# Editing a nanobody against LolD, variant by variant

The target is the lipoprotein-releasing system ATP-binding protein LolD 1 from Rhodopseudomonas palustris: MADVLKLDGIRKSYNVGTPVETEVLHGIDLTMQRGDFLALMGPSGSGKSTLLNIIGLLDRPTGGRLLINGEDTGQLSDSALTHLRGHAIGFVFQYHYLISAFTARENVMMPMLVDRGRPDAAMEKRADELLDRVGLSRWRNNSATNMSGGQQQRVAVARALAMDPDLVLADEPTGNLDTKSANDVFELMRQINRERGTTFLLVTHNDDLAERCDRIVRVVDGKIAG

The starting binder is a nanobody (VHH): EVQLLESGGGEVQPGGSLRLSCAASGFTFSKKFMSWYRQAPGKQREWVSTISNKSYGLYAESVKGRFTISRDNAKNTLYLQMSSLRAEDTAVYYCATMKGNSPGFVVPEKIKYWGQGTLVTVKP

Residues are numbered sequentially along each chain, not by an antibody scheme. All structures and binding effects here are model predictions, not experimental findings.

The site combines a helix with nearby loops. From the binder's CDR1, F33 rests on target V114 in the helix. CDR2 hydrogen-bonds to target G117 and R118 and covers L113, P119 and F102. CDR3 lays P103, F105 and V106 across the target's hydrophobic M110, V114 and I99.

Each variant is built on the best design so far, the working design, and compared with it.

## 1. F33W, G100Y and V106H

In the starting binder, F33 touches target V114, V106 touches target I99, and G100 has no steady partner. In this variant, predicted recognition of the target is probably poorer, so the edits are dropped.

W33 stays on target V114, and Y100 reaches target L58 and R85. H106 keeps target I99 while meeting Y97 and hydrogen-bonding to its backbone, and binder K110 also meets Y97. These added contacts don't explain the likely decline, and no single edit can be blamed.

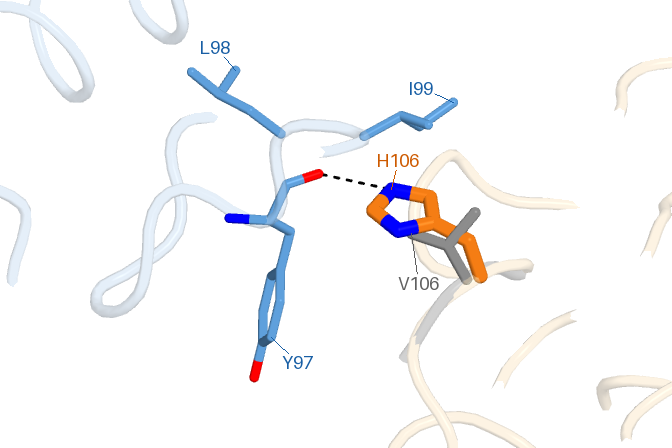
V106H beside target Y97, L98 and I99, with the old binder laid onto the new pose, the old side chain gray, the new one orange and the target blue. Dashes in these pictures mark polar contacts in a single prediction; the text counts only contacts that most of the models share.

## 2. G100Y

This edit puts tyrosine in place of binder G100, which has no lasting target contact. If it goes ahead, the working design is expected to remain by far the better binder. Glycine stays.

The variant cannot be placed on the target with confidence. A bulky ring replacing a flexible glycine may disturb the shape of CDR3, though there are no reliable contacts to check.

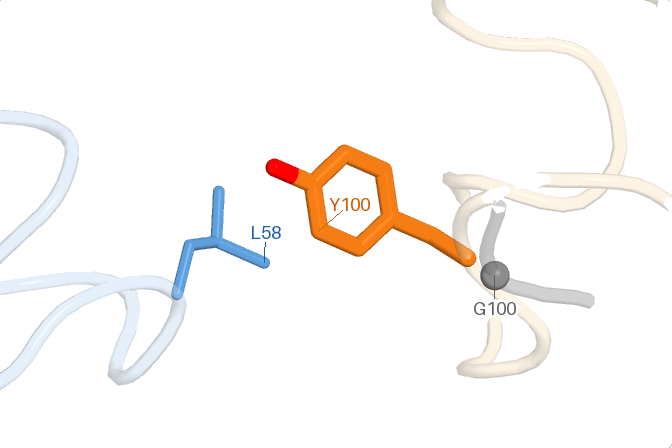
G100Y near target L58, with the old binder laid onto the new pose.

## 3. F33W, K54Y and S102Y

Binder F33 sits on target V114, which S102 only grazes. Binder K54 lies against target G117 and R118, with a backbone hydrogen bond to the latter. Versus the working design, this variant is predicted to be a far weaker binder, and it is set aside.

No dependable pose emerges. Enlarging three side chains around the end of the target helix could crowd it, but their effects can't be separated.

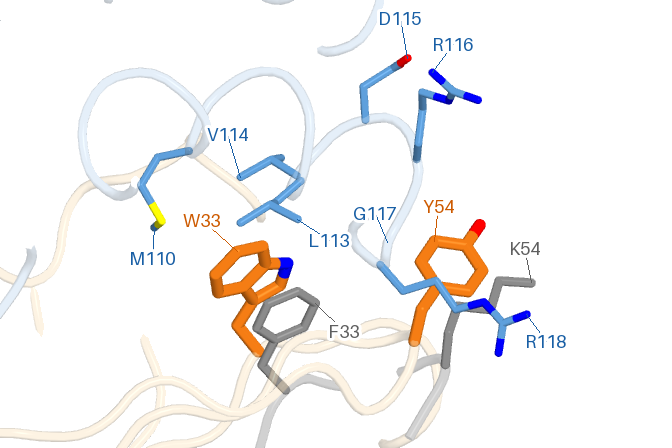
K54Y and F33W with target M110 and the stretch from L113 to R118.

## 4. Y56G

Binder Y56, in CDR2, lies against target L113 and P119, and this edit removes its side chain. The computed effect on binding is strongly unfavorable, so tyrosine stays.

The binder's position becomes uncertain. The ring probably anchors CDR2 by covering the nonpolar leucine and proline, which glycine cannot do. Glycine may also loosen the loop.

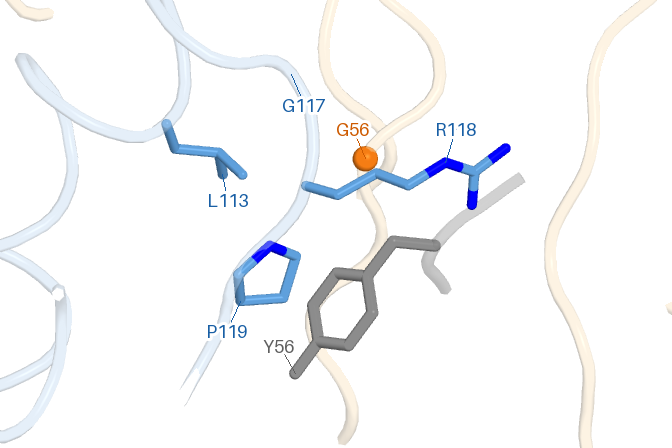
Y56G with target L113, G117, R118 and P119.

## 5. F33W, G104Y and K110F

Binder F33 touches target V114, while G104 and K110 in CDR3 make no consistent contact. Bearing these three edits, the nanobody is predicted to bind much more strongly, and it becomes the working design.

W33 covers target L113 as well as V114. Y104 meets target F93, and F110 meets both F93 and Y97. A plausible reason for the gain is that CDR3 now buries an aromatic patch under rings of its own, although this variant alone can't divide the credit.

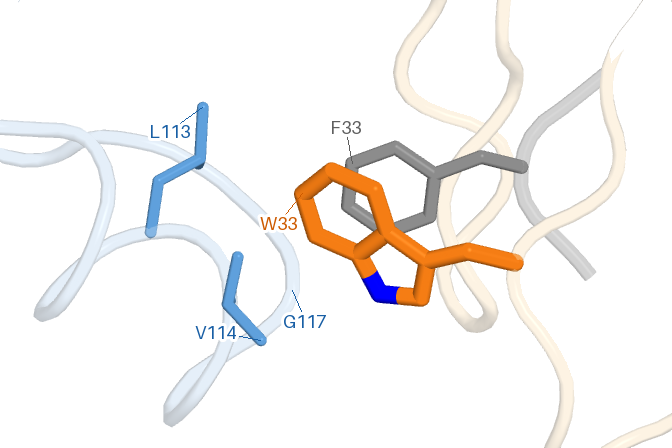
F33W with target L113, V114 and G117.

## 6. W33F

Binder W33, which touches target L113 and V114, returns to phenylalanine. In the W33F variant, modelled recognition of the target is slightly better, and the edit is carried forward.

F33 keeps both contacts, and binder Y104 adds target Y97. The smaller ring seems sufficient here. The previous gain therefore traces to G104Y and K110F, taken as a pair.

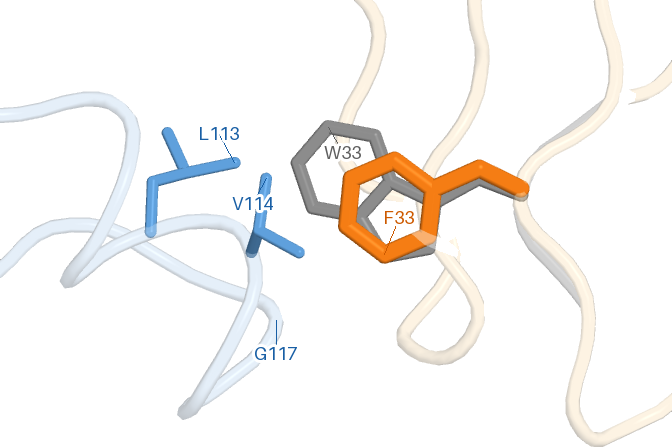
W33F with target L113, V114 and G117.

## 7. G100Y

In the working design, binder G100 now brushes target T82 and R85. If it becomes tyrosine, the working design is predicted to stay well ahead as a binder, so the edit is not kept.

Y100 leans on target R85, and contacts shift elsewhere. Binder F110 loses target F93, binder K54 trades packing on target R118 for R116, and target L113 passes from binder F33 to binder L58. In this setting, making room for the ring appears to unsettle other parts of the interface.

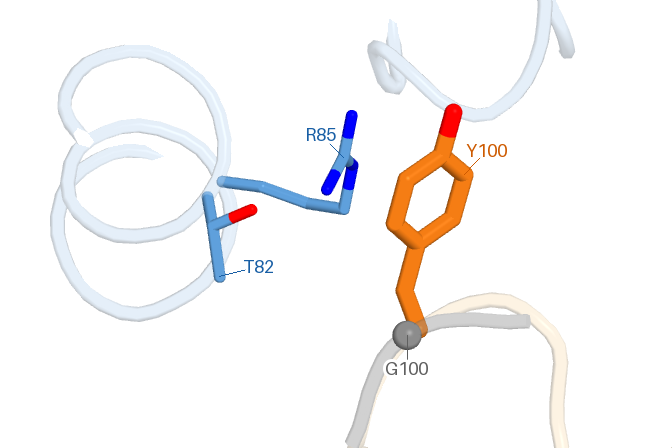
G100Y with target T82 and R85.

## 8. F33W, G100Y and S102T

Binder F33 covers target L113 and V114, G100 skims target T82 and R85, and S102 skims target V114. Versus the working design, the variant is predicted to be about as good a binder. The working design stands.

W33 and T102 keep their predecessors' contacts, and Y100 again rests on target R85. Binder L58 gains target L113, while binder Y56 loses target R118 and binder Y104 loses target Y97. This time binder F110 holds on to target F93. The companion edits seem to offset the cost of Y100, though which is responsible is unclear.

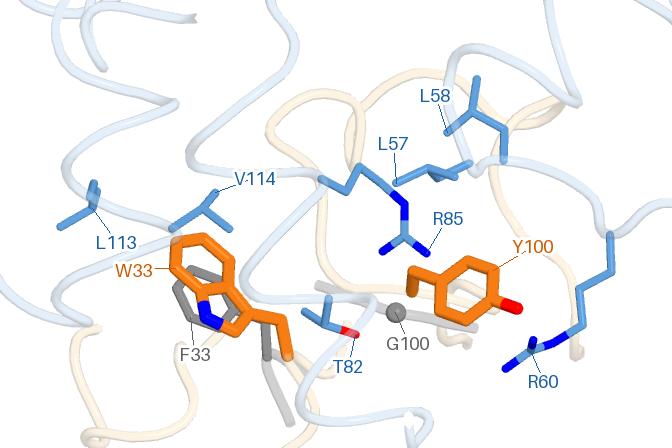
G100Y and F33W with target residues including T82, R85, L113 and V114.

## 9. Y59S

Binder Y59 makes only glancing contact with target A101 and F102. Shrinking it to serine is slightly unfavorable for predicted binding, and tyrosine is retained.

S59 grazes only target F102, while binder L58 gains target L113. These small shifts don't clearly explain the result. The tyrosine may help support the shape of CDR2.

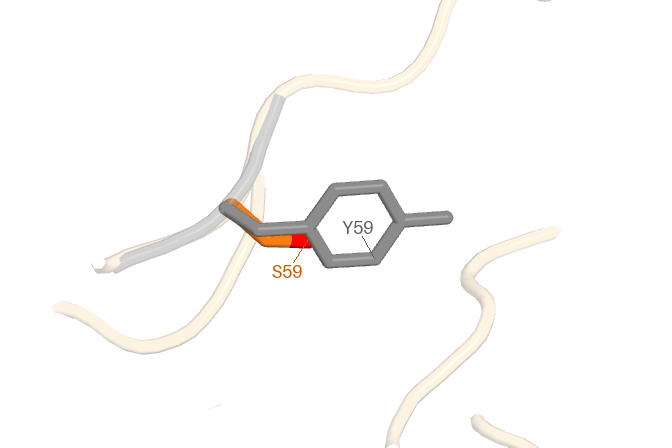
Y59S, with no target residue close enough to be drawn.

## 10. P103V

Binder P103 nestles against M110, P111 and V114 on the target helix. Bearing valine there, the nanobody is expected to bind with roughly unchanged strength, so proline stays.

V103 keeps target M110 and P111 but not V114, and binder F105 loses target M110. Another compact, nonpolar side chain can apparently stand in, which suggests that proline's rigid backbone is not essential.

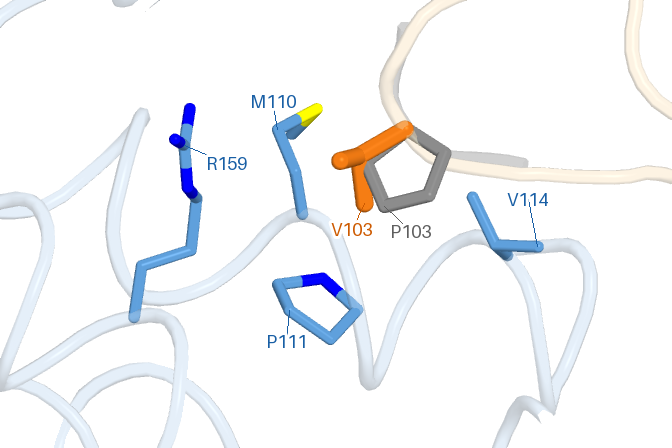
P103V with target M110, P111, V114 and R159.

## 11. P103L

The same binder proline, on target M110, P111 and V114, now becomes leucine. In this variant, computed recognition of the target is poorer, and the edit is dropped.

L103 keeps target M110 and P111 and exchanges V114 for R159. Binder W47 gains target I99, and binder Y104 hydrogen-bonds to the backbone of target F91. However, binder Y56 loses target R118, binder F110 loses target Y97, and binder K99 comes close to target R60, another positive charge. Since valine is tolerated, leucine's extra length may be pushing the loop out of position.

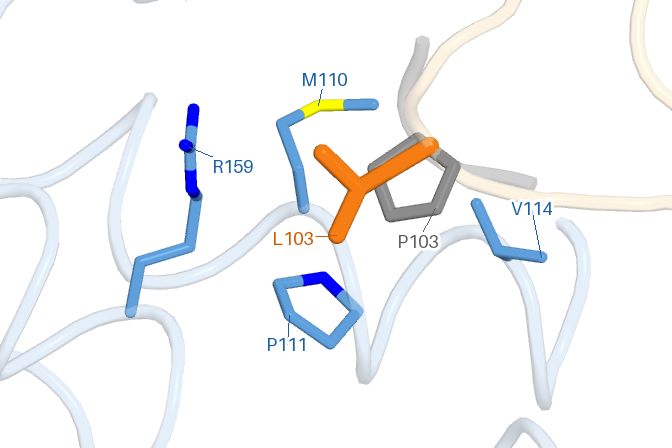
P103L with target M110, P111, V114 and R159.

## 12. V107I

Binder V107 touches target Y97, and isoleucine adds one carbon to it. If the edit goes ahead, the working design is predicted to remain the slightly better binder. Valine stays.

I107 still touches target Y97, but binder Y104 and F110 both lose it, with Y104 picking up target F91. The larger side chain may edge its neighbors away from the ring they share.

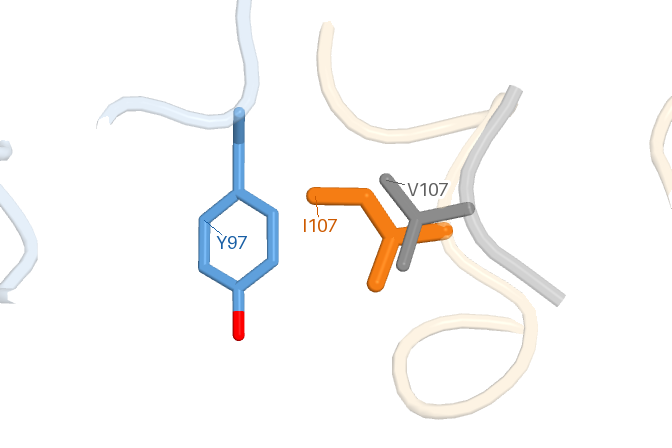
V107I with target Y97.

## 13. Y104F

Binder Y104 lies against target F93 and Y97, and this edit removes its hydroxyl. Versus the working design, the variant is predicted to be a slightly stronger binder, and it takes over.

F104 keeps both partners and adds target F91 and R159. The backbones of binder G100 and N101 also form hydrogen bonds to target R85. Without a polar tip to accommodate, the ring probably settles more snugly into the aromatic patch.

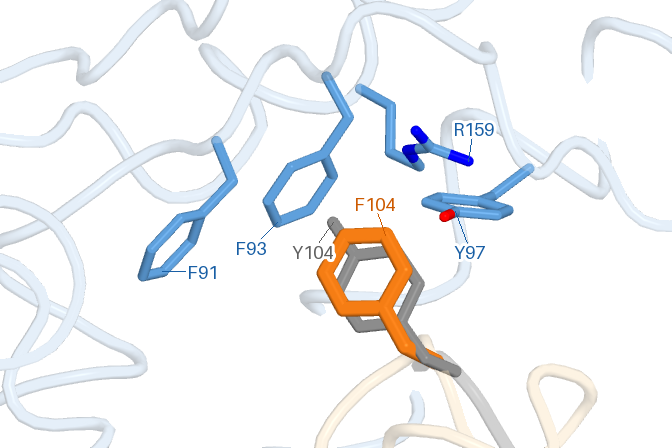
Y104F with target F91, F93, Y97 and R159.

## 14. L58V

Binder L58, which rests on target F102, is shortened to valine. The edit has essentially no effect on modelled binding and is not adopted.

V58 still reaches target F102, although binder W47 no longer does, and binder G100 loses its hydrogen bond to target R85. Either aliphatic side chain seems an adequate partner for the target's ring.

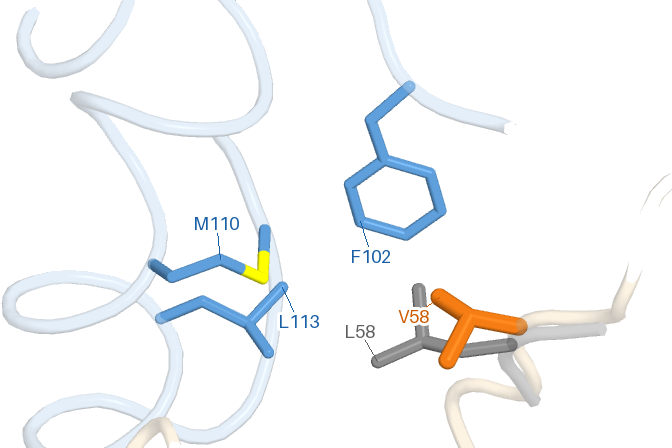
L58V with target F102, M110 and L113.

## 15. N101D

Binder N101 hydrogen-bonds through its backbone to target R85. Bearing a negatively charged aspartate instead, the nanobody is predicted to bind about as strongly as before. Asparagine stays.

D101 loses that bond and only brushes target T82, R85 and V114, while binder K99 gains a salt bridge with target D78. The loss and gain may cancel. Placing an acid near an arginine does not guarantee that they pair.

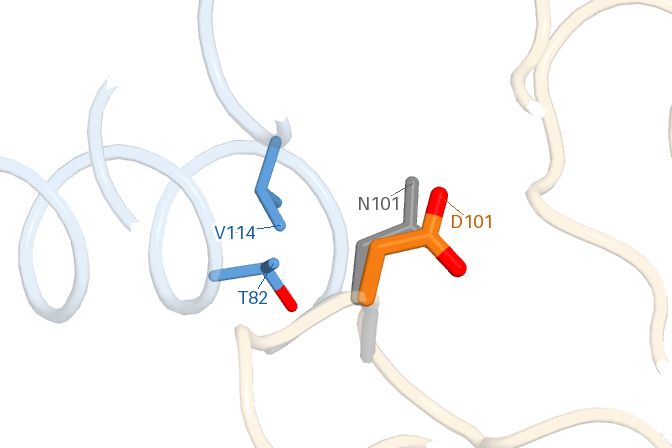
N101D with target T82 and V114.

## The final design

The best design overall is variant 13: EVQLLESGGGEVQPGGSLRLSCAASGFTFSKKFMSWYRQAPGKQREWVSTISNKSYGLYAESVKGRFTISRDNAKNTLYLQMSSLRAEDTAVYYCATMKGNSPFFVVPEFIKYWGQGTLVTVKP

It differs from the start by G104F and K110F. It is predicted to bind far better than the starting nanobody, with a confidently modelled interface.

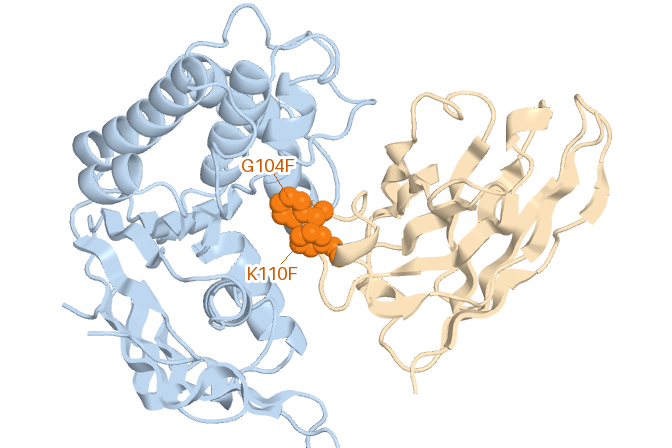
The final complex, with the target pale blue, the binder pale orange and the side chains that differ from the start as orange spheres.

## What this target wants from a binder

The predictions favor aromatic side chains at binder positions 104 and 110, facing target F93 and Y97. At 104, phenylalanine has a slight edge over tyrosine and also reaches target F91 and R159. Beside them, valine at 107 is slightly preferred to isoleucine.

Against the target helix, they favor nonpolar residues that fit without excess bulk. Phenylalanine is enough at binder position 33, and proline or valine suits 103. Binder F105 and V106 cover target I99, though neither is edited alone. In CDR2, the predictions favor keeping the ring of Y56 on target L113 and P119, leucine or valine at 58 on target F102 and, mildly, tyrosine at 59. Binder S52 and K54 supply hydrogen bonds to target G117 and R118.

The changes to avoid are stripping the side chain from binder position 56, lengthening 103 to leucine, and putting tyrosine at 100, which is very costly to predicted binding alone and at best breaks even alongside other edits. Overall, the predictions favor covering the target's aromatic patch while leaving the packing around its helix undisturbed.